Side-chain swaps in a nanobody directed at hydrogenase 1 maturation protease

The starting design is a 121-residue nanobody modelled against bacterial hydrogenase 1 maturation protease, with all three complementarity-determining regions (CDRs) and part of its framework resting on the target. Every statement about binding here rests on computed assessment of predicted structures, not on measurement. Numbering is sequential along each chain and follows no antibody scheme.

Target sequence: MNLSSNSHSIDAILVAGIGNIFLGDDGFGSEVARQLLLLDWPDDVRVVDYGIRGIDLAYALLDGHEAVILIDAIPGDEAPGTLRVIEPELEGLELESNPSALLDAHSLHPLRVLQMVKAMGGDLKRVMIVGCQPADLGGEEGRMGLSAPVGAAVSEAVKLVKRLSETLLTQRLEASSRIHKGSNKLCTNFRSQ

Starting nanobody: EVQLVESGGRLVRTGGSLRLSCAASGFTFSIVAMGWFRQAPGKEREVVAAIDVDSGSTWHADFVKGRFTISRDNAKNTVYLQMNSLKPEDTAVYYCAATQYTVSPGWQIYWGQGTQVTVSS

In silico complex, binder last:
Amino acid sequence: MNLSSNSHSIDAILVAGIGNIFLGDDGFGSEVARQLLLLDWPDDVRVVDYGIRGIDLAYALLDGHEAVILIDAIPGDEAPGTLRVIEPELEGLELESNPSALLDAHSLHPLRVLQMVKAMGGDLKRVMIVGCQPADLGGEEGRMGLSAPVGAAVSEAVKLVKRLSETLLTQRLEASSRIHKGSNKLCTNFRSQ
Amino acid sequence: EVQLVESGGRLVRTGGSLRLSCAASGFTFSIVAMGWFRQAPGKEREVVAAIDVDSGSTWHADFVKGRFTISRDNAKNTVYLQMNSLKPEDTAVYYCAATQYTVSPGWQIYWGQGTQVTVSS
């Protein structure tokens, strides 16, 4: 075994697209990830199109990434195509131990995947969800491709994820700096911890 | 060119079993996923099952869960739909589908010609 270390897996950012491309707008996250894979990324950012592979995503999340960006269609009260960034409360993810929710991980809901990872003993440090309001999730009827408003949102989601990744990398570098300075008893940071 | 060829549809009795096959050929890029849809007379086409080609992960619609199983021959671009405990409401034309990346947002979806499954009482 000649690996000197799994170089900085705790420093890496995972960007994961998820969703079922046979269910209309539920394919949003997979399409955004596919577009992101056409871009150049620093070595500390890993982009993966998980599609319907919820178990593979759960295992990837066990690798202890410093931050995770999940990309998915998230129903809500917004106009179709609206993008939101959601930072779920990781401490509040403690599952009430609903076995049905865990068994549904292969249907791939972002919160259920996160609950599965916590149940498996994983340490989720920072999670962000880039969600798009769907127009149509296909339901029982099935649907090909993204609806017009959701399809139009893909390029904006790509830009948003790129900016979020850059911000997260910058915050990581600044946090390392502050740890050094904070240990010197500066008057300004006693409470900010 | 791109072709999806279904086979195996026929008349079966309620409670019977049937296996559908779909062979894919002519793709210039890797197939991302394959699946089965069905369309009953007077109804919209609906997704029945899907499989991720690379990982083998599967998905099944609730109305067939426990009765139908999608699978893939790893050595070939061939998928199957094993249908057990068939009911008259399963009567439909069954379509194979495959997806391939596109340059634009969305996927290119390719369809087979369909194969008729008829379930009699």

Phe22, in a target loop, sits among the binder's Ala33, Phe37, Val47, Ala50 and Thr99. In CDR2, Asp52, Ser55 and Ser57 gather around target Arg53, while Trp59 lies against target Leu23. CDR3 reaches the target helix carrying Glu31 and Arg34. Each mutant is built from and compared with the best design so far, called the reference, and its swaps are carried forward only if it ranks higher.

The first mutant changes glycine 35 to threonine in CDR1 and serine 104 to threonine in CDR3. Gly35 grazes target Phe22, and Ser104 makes a backbone hydrogen bond with target Arg34. Predicted affinity probably sinks far below that of the reference. The mutant cannot be placed reliably on the target. A branched side chain may crowd Phe22, but this comparison cannot separate the swaps.

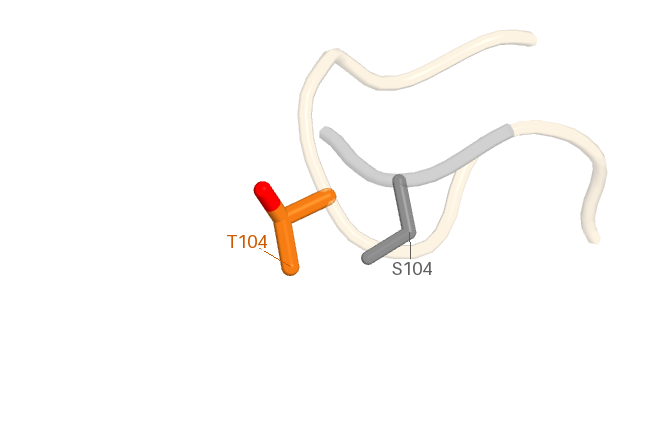
Serine 104 to threonine is overlaid on the reference pose, with the old side chain gray and the new one orange; target residues, blue in close-ups, are too distant to appear. These views use one predicted model apiece and draw its polar contacts as dashes; the text counts only contacts that most of the models share.

The next swap is tryptophan 59 to valine, at the CDR2 position resting on target Leu23. The change is predicted to hurt binding. No dependable bound arrangement emerges, plausibly because valine is too short to cover the nonpolar surface that the indole ring reaches.

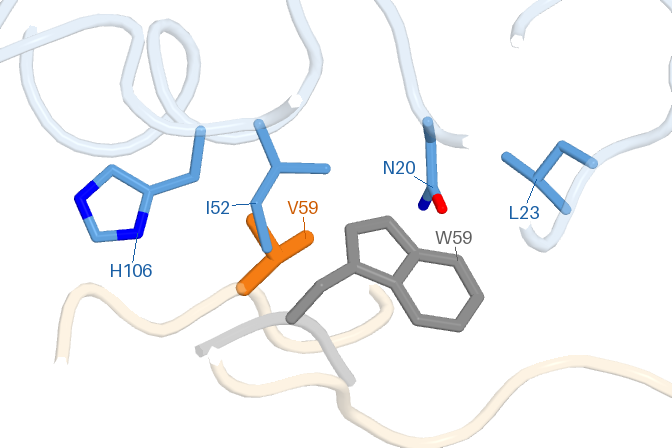
Tryptophan 59 to valine is shown with target Asn20, Leu23, Ile52 and His106.

Serine 55 to tryptophan and serine 57 to lysine together replace two small CDR2 residues touching target Arg53. The computed outcome is a large loss of binding. The new contacts are uncertain, although bulk and positive charge could each be unwelcome beside an arginine.

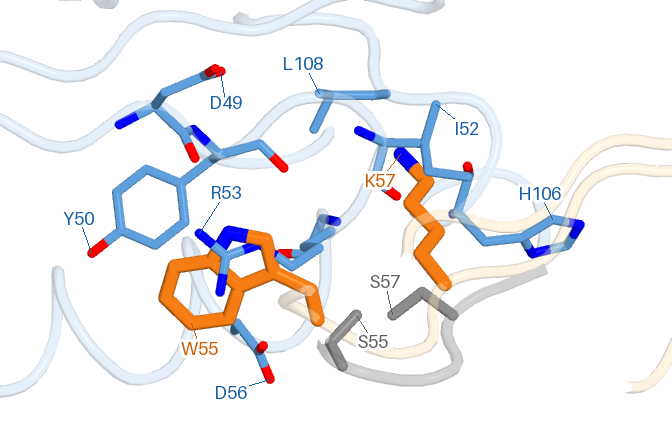
Serine 55 to tryptophan and serine 57 to lysine are overlaid on the reference pose near target Ile52, Arg53 and Asp56.

Another mutant combines aspartate 52 to isoleucine in CDR2 with proline 105 to tyrosine in CDR3. The aspartate lies against target Ile52 and Arg53, while the proline skims target Glu31 and Gln35. If both swaps are introduced, binding is expected to weaken sharply. The model settles on no trustworthy complex. Removing a negative charge near Arg53 or losing proline's restraint on the loop might be responsible.

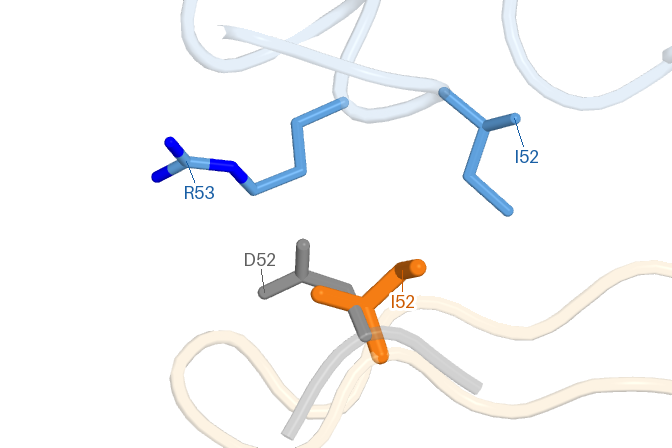
Binder aspartate 52 to isoleucine is shown with target Ile52 and Arg53.

Serine 104 to threonine is now made alone, at the position whose backbone bonds to target Arg34. This mutant is predicted to be about as good a binder as the reference, and is not kept. Thr104 has no persistent target contact, so the original bond appears dispensable. By inference, the first mutant's loss comes mainly from threonine at position 35.

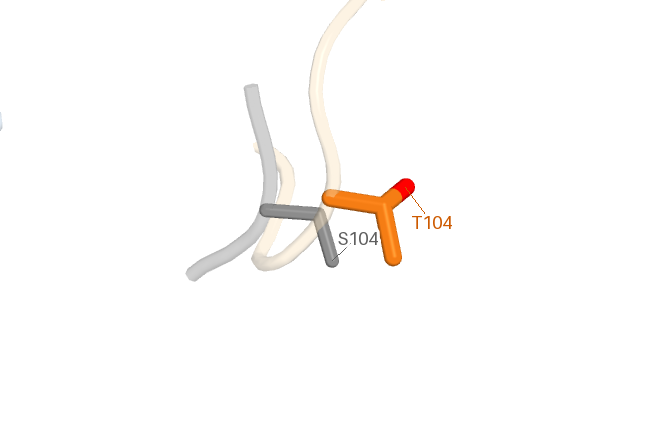
Serine 104 to threonine is shown with no target residue near enough to draw.

The same position, with its backbone bond to target Arg34, next undergoes serine 104 to arginine. As far as modelled binding goes, the swap is detrimental. The arginine's contacts cannot be established. Since threonine is tolerated, its length or its positive charge near Arg34 is the likelier difficulty.

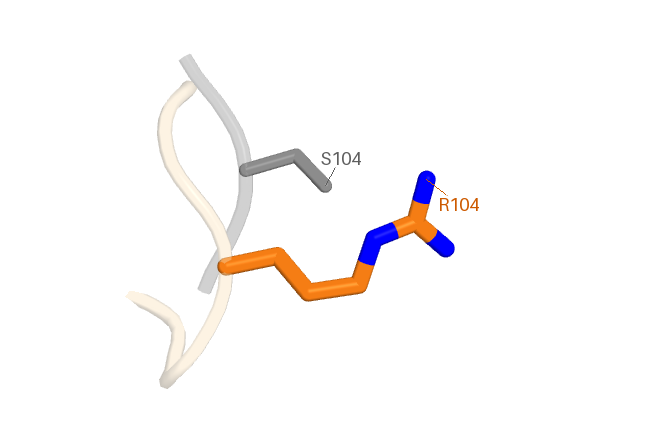
Serine 104 to arginine is overlaid on the reference pose, with no target residue in drawing range.

Glycine 106 to tryptophan alters a CDR3 residue that makes backbone hydrogen bonds with target Glu31 and Arg34. The mutant's computed affinity probably falls below that of the reference. Its placement is unresolved, but glycine may allow a close approach to the helix that a large ring obstructs.

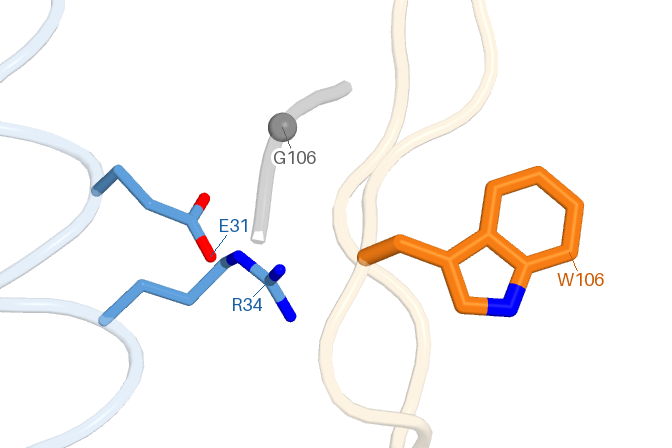
Glycine 106 to tryptophan is overlaid on the reference pose beside target Glu31 and Arg34.

Also in CDR3, threonine 102 to serine is paired with valine 103 to arginine. Thr102 has a backbone hydrogen bond with target Arg34, and Val103 lightly brushes target Arg34 and Gln35. The pair hurts predicted binding. No reliable geometry is available, though repulsion between the added arginine and Arg34 would resemble the proposed effect at position 104.

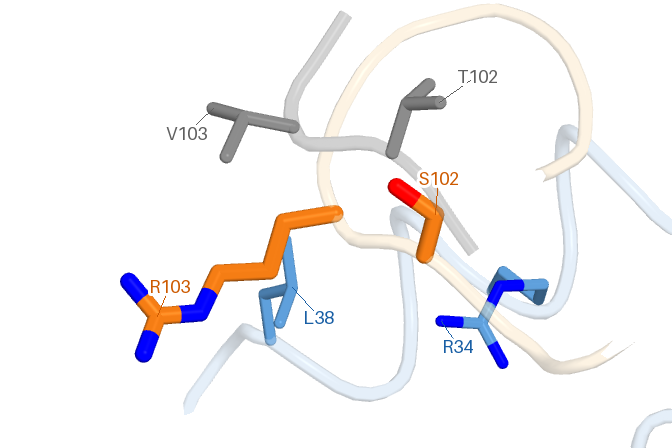
Threonine 102 to serine and valine 103 to arginine are shown with target Arg34 and Leu38.

Alanine 33 to tyrosine in CDR1 comes with serine 55 to aspartate in CDR2. The old residues touch target Phe22 and Arg53, respectively. The predicted outcome is a gain in binding, and this mutant becomes the reference. Tyr33 spans target Ile21, Phe22 and Ile52, while Asp55 forms a salt bridge with Arg53 but lies near the like charge of target Asp56. Elsewhere, binder Asp52 gains a salt bridge to Arg53 and leaves Ile52, and binder Ala97 meets Phe22. In CDR3, Tyr101 shifts its hydrogen bond from target Asp49 to Glu31, and Thr102 loses its bond to target Arg34. Fuller coverage of the hydrophobic patch and new charge pairing could both contribute.

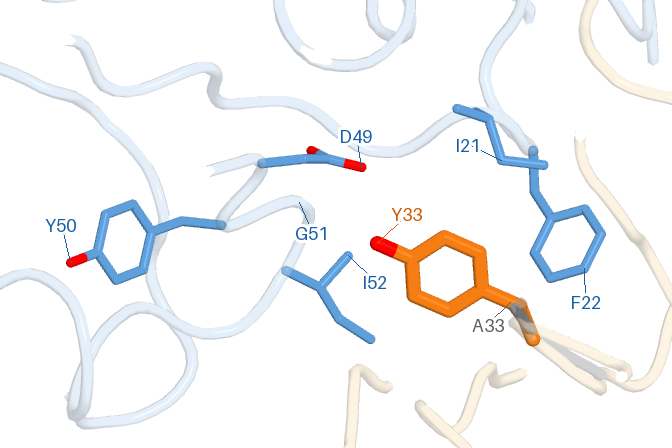
Alanine 33 to tyrosine is shown with target residues including Ile21, Phe22 and Ile52.

On this background, CDR3 receives valine 103 to serine and tryptophan 107 to arginine. Val103 now rests on target Leu38, and Trp107 on target Ile21, Glu31 and Arg34. The mutant is modelled as a much worse binder than the reference. Ser103 hardly reaches Leu38. Arg107 still touches Ile21 and adds a hydrogen bond to target Ser30 and a salt bridge to target Asp49, but it brings positive charge close to Arg34. The new polar contacts apparently cannot repay the lost packing and the repulsion.

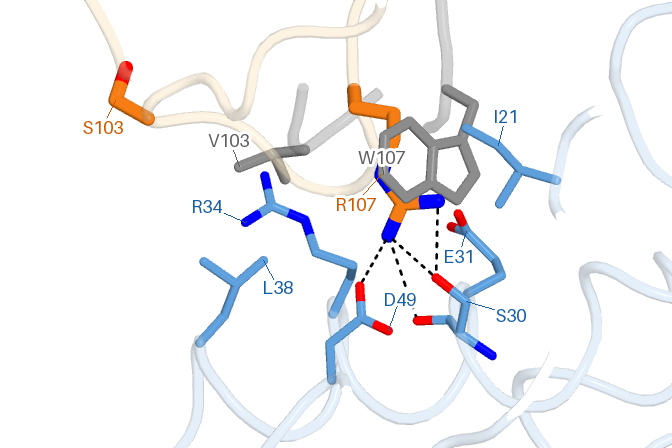
Valine 103 to serine and tryptophan 107 to arginine are shown with target Ile21, Ser30, Glu31, Arg34, Leu38 and Asp49.

Tryptophan 59 to phenylalanine is combined with threonine 99 to aspartate in CDR3. Trp59 contacts target Leu23, and Thr99 contacts target Ile21 and Phe22. For predicted binding, the combination is strongly detrimental. The complex is poorly defined; burying a carboxylate against nonpolar residues is generally costly, and the smaller ring may add to the loss.

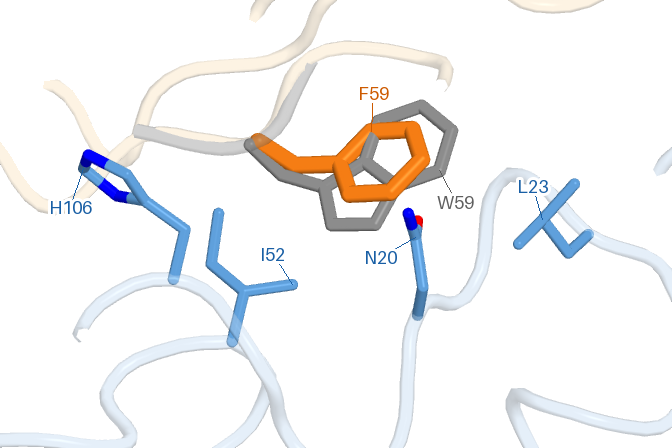
Tryptophan 59 to phenylalanine is overlaid on the reference pose with target Asn20, Leu23, Ile52 and His106.

The next mutant carries serine 57 to glutamine and tyrosine 101 to glutamine. Ser57 adjoins target Arg53, while Tyr101 lies along target Glu31 and Arg34 and hydrogen bonds to the former. Expected affinity probably drops far below that of the reference. No bound position is well supported. Glutamine may be too long at one site, or a poor substitute for a flat ring at the other.

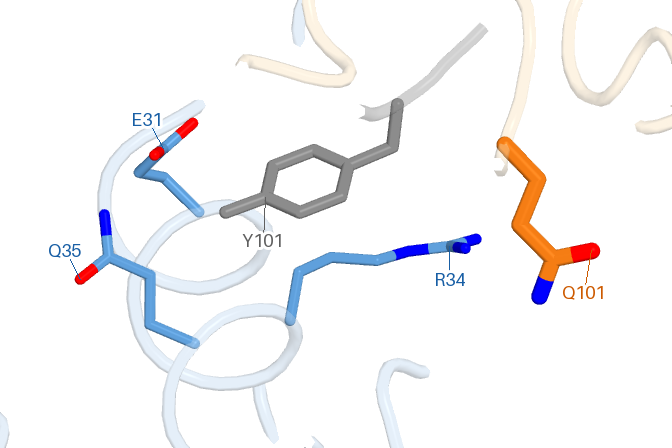
Tyrosine 101 to glutamine is overlaid on the reference pose with target Glu31, Arg34 and Gln35.

Within CDR1, valine 32 to tyrosine accompanies glycine 35 to tyrosine. Val32 touches target Arg34, and Gly35 only just reaches target Phe22. These swaps severely hurt computed binding. The new contacts remain unknown, but the result fits the earlier suggestion of little room at position 35.

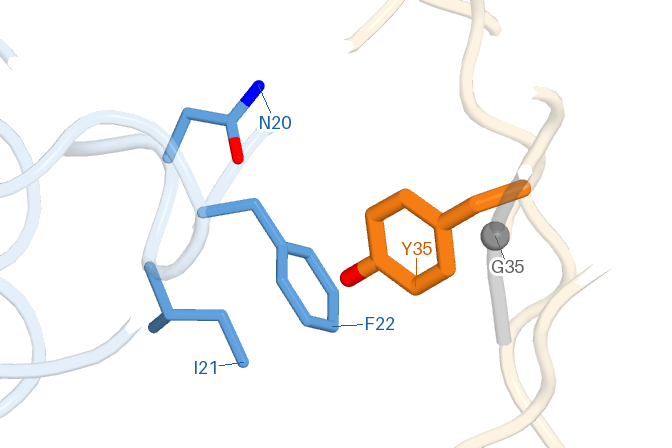
Glycine 35 to tyrosine is shown with target Asn20, Ile21 and Phe22.

Glycine 35 to phenylalanine, again at the edge of target Phe22, is joined by aspartate 55 to arginine, at a salt-bridge partner of target Arg53. The modelled outcome is a large loss of binding. The nanobody finds no convincing placement. Crowding and charge repulsion are both plausible, and all three replacements of Gly35 fare badly, although none is made alone.

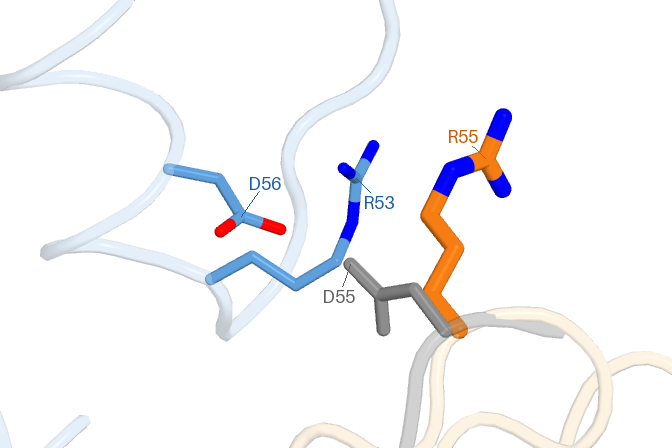
Aspartate 55 to arginine is shown with target Arg53 and Asp56.

Tyrosine 33 to proline is made with serine 57 to arginine. Tyr33 covers target Ile21, Phe22 and Ile52, and Ser57 borders target Arg53. With both introduced, binding is predicted to weaken greatly. The structure is too uncertain to assign a cause, but proline removes the aromatic surface and may distort the backbone, while arginine may repel Arg53.

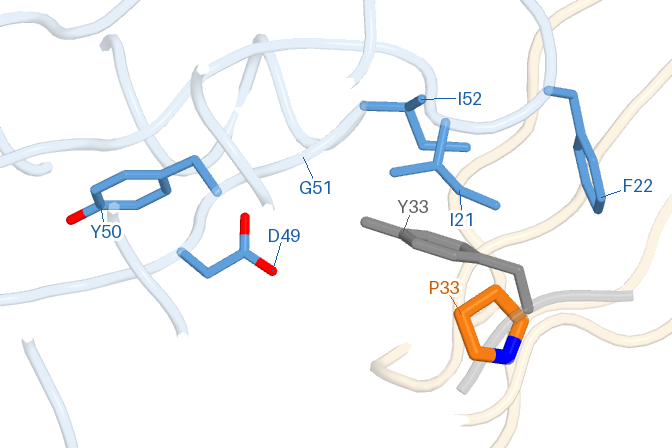
Tyrosine 33 to proline is overlaid on the reference pose near target Ile21, Phe22 and Ile52.

Valine 32 to aspartate and threonine 99 to alanine follow. Val32 sits against target Arg34, and Thr99 against target Ile21 and Phe22. The mutant is predicted to be a better binder than the reference and replaces it. Asp32 forms a salt bridge with Arg34, and Ala99 keeps both nonpolar contacts. Framework Glu44 also ceases to touch target Glu141. Charge pairing and removal of a hydroxyl from a hydrophobic site are both reasonable explanations.

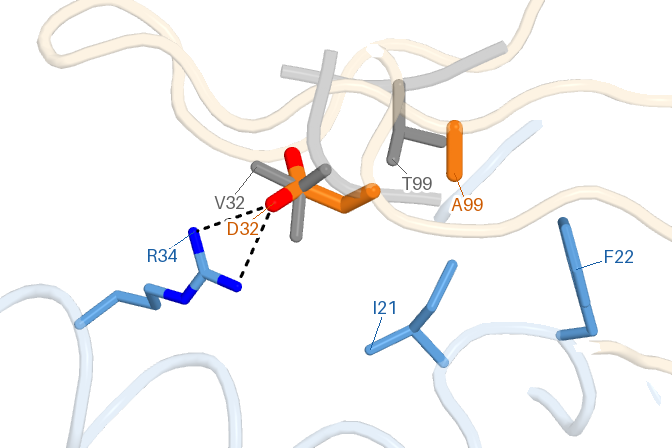
Valine 32 to aspartate and threonine 99 to alanine are shown with target Ile21, Phe22 and Arg34.

Tryptophan 59 to leucine replaces a ring that now contacts target Leu23, Ala105, His106 and Ser107. In terms of computed binding, the swap is highly detrimental. Leu59 touches target Asn20 and Ile52 instead, and framework Val47 loses contact with target Phe22. As with valine, hydrophobicity seems insufficient without the breadth of the indole.

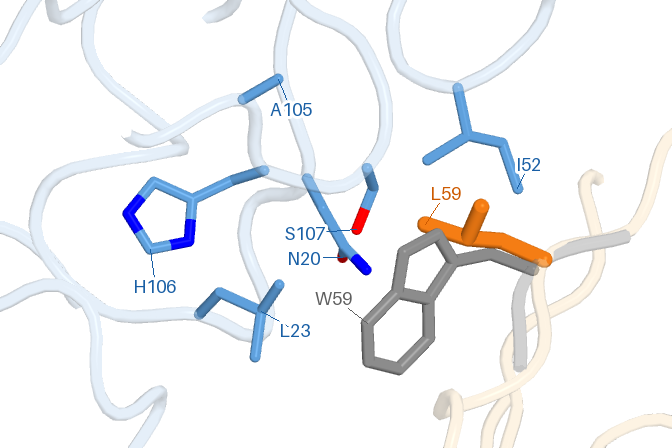
Tryptophan 59 to leucine is shown with target Asn20, Leu23, Ile52, Ala105, His106 and Ser107.

Aspartate 55 to serine restores the starting residue. In the current reference, Asp55 touches target Arg53 without a salt bridge and remains near target Asp56. Predicted affinity probably rises above that of the reference, and the swap is kept. Ser55 preserves the Arg53 contact, and binder Trp59 gains one with target Ile52. Relief of repulsion from Asp56 is a likely reason. The result also hints that Tyr33 drives the earlier paired gain, although the backgrounds differ.

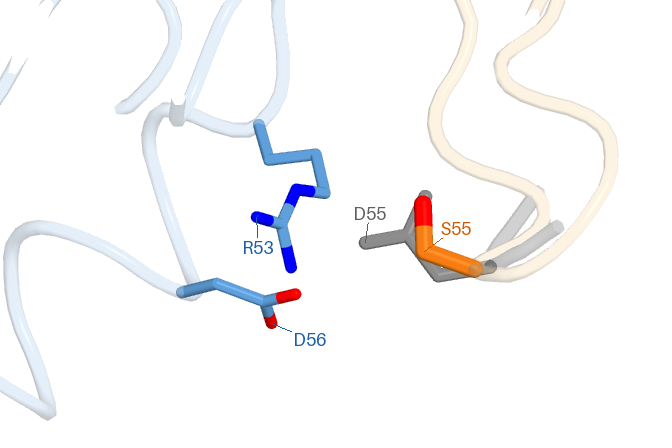
Aspartate 55 to serine is shown with target Arg53 and Asp56.

This mutant is the best overall, with a confidently modelled interface and predicted binding far better than at the start. Its net swaps are valine 32 to aspartate, alanine 33 to tyrosine and threonine 99 to alanine.

Final nanobody: EVQLVESGGRLVRTGGSLRLSCAASGFTFSIDYMGWFRQAPGKEREVVAAIDVDSGSTWHADFVKGRFTISRDNAKNTVYLQMNSLKPEDTAVYYCAAAQYTVSPGWQIYWGQGTQVTVSS

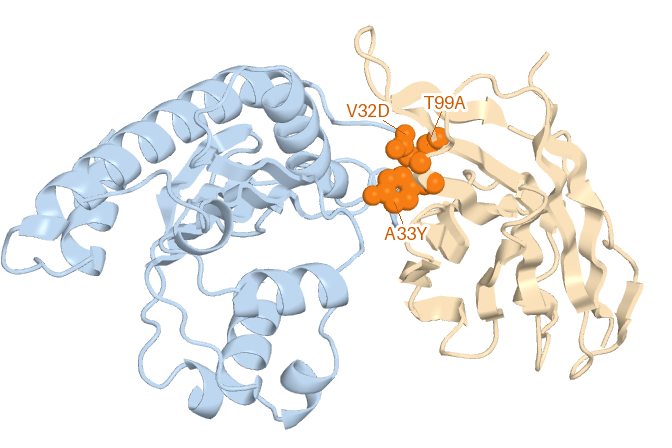
The whole final complex is shown with the target pale blue, the binder pale orange and side chains that differ from the start as orange spheres.

The predictions favor a binder that closely encloses the target's hydrophobic Ile21, Phe22, Leu23 and Ile52. Tyr33 and Trp59 provide broad aromatic surfaces, supported by Phe37, Val47, Ala50 and Ile109, with a small uncharged residue at 99 and probably glycine at 35. At the target helix, they favor binder Asp32 pairing with Arg34, aromatic residues at 101 and 107, and glycine at 106. Around target Arg53, they favor binder Asp52 with small neutral serines at 55 and 57, since a further acid at 55 approaches target Asp56. The clearest change to avoid is shrinking Trp59 to an aliphatic residue. Largely on the evidence of paired swaps, the predictions also disfavor bulk at 35, charge at 99, and positive side chains near either target arginine.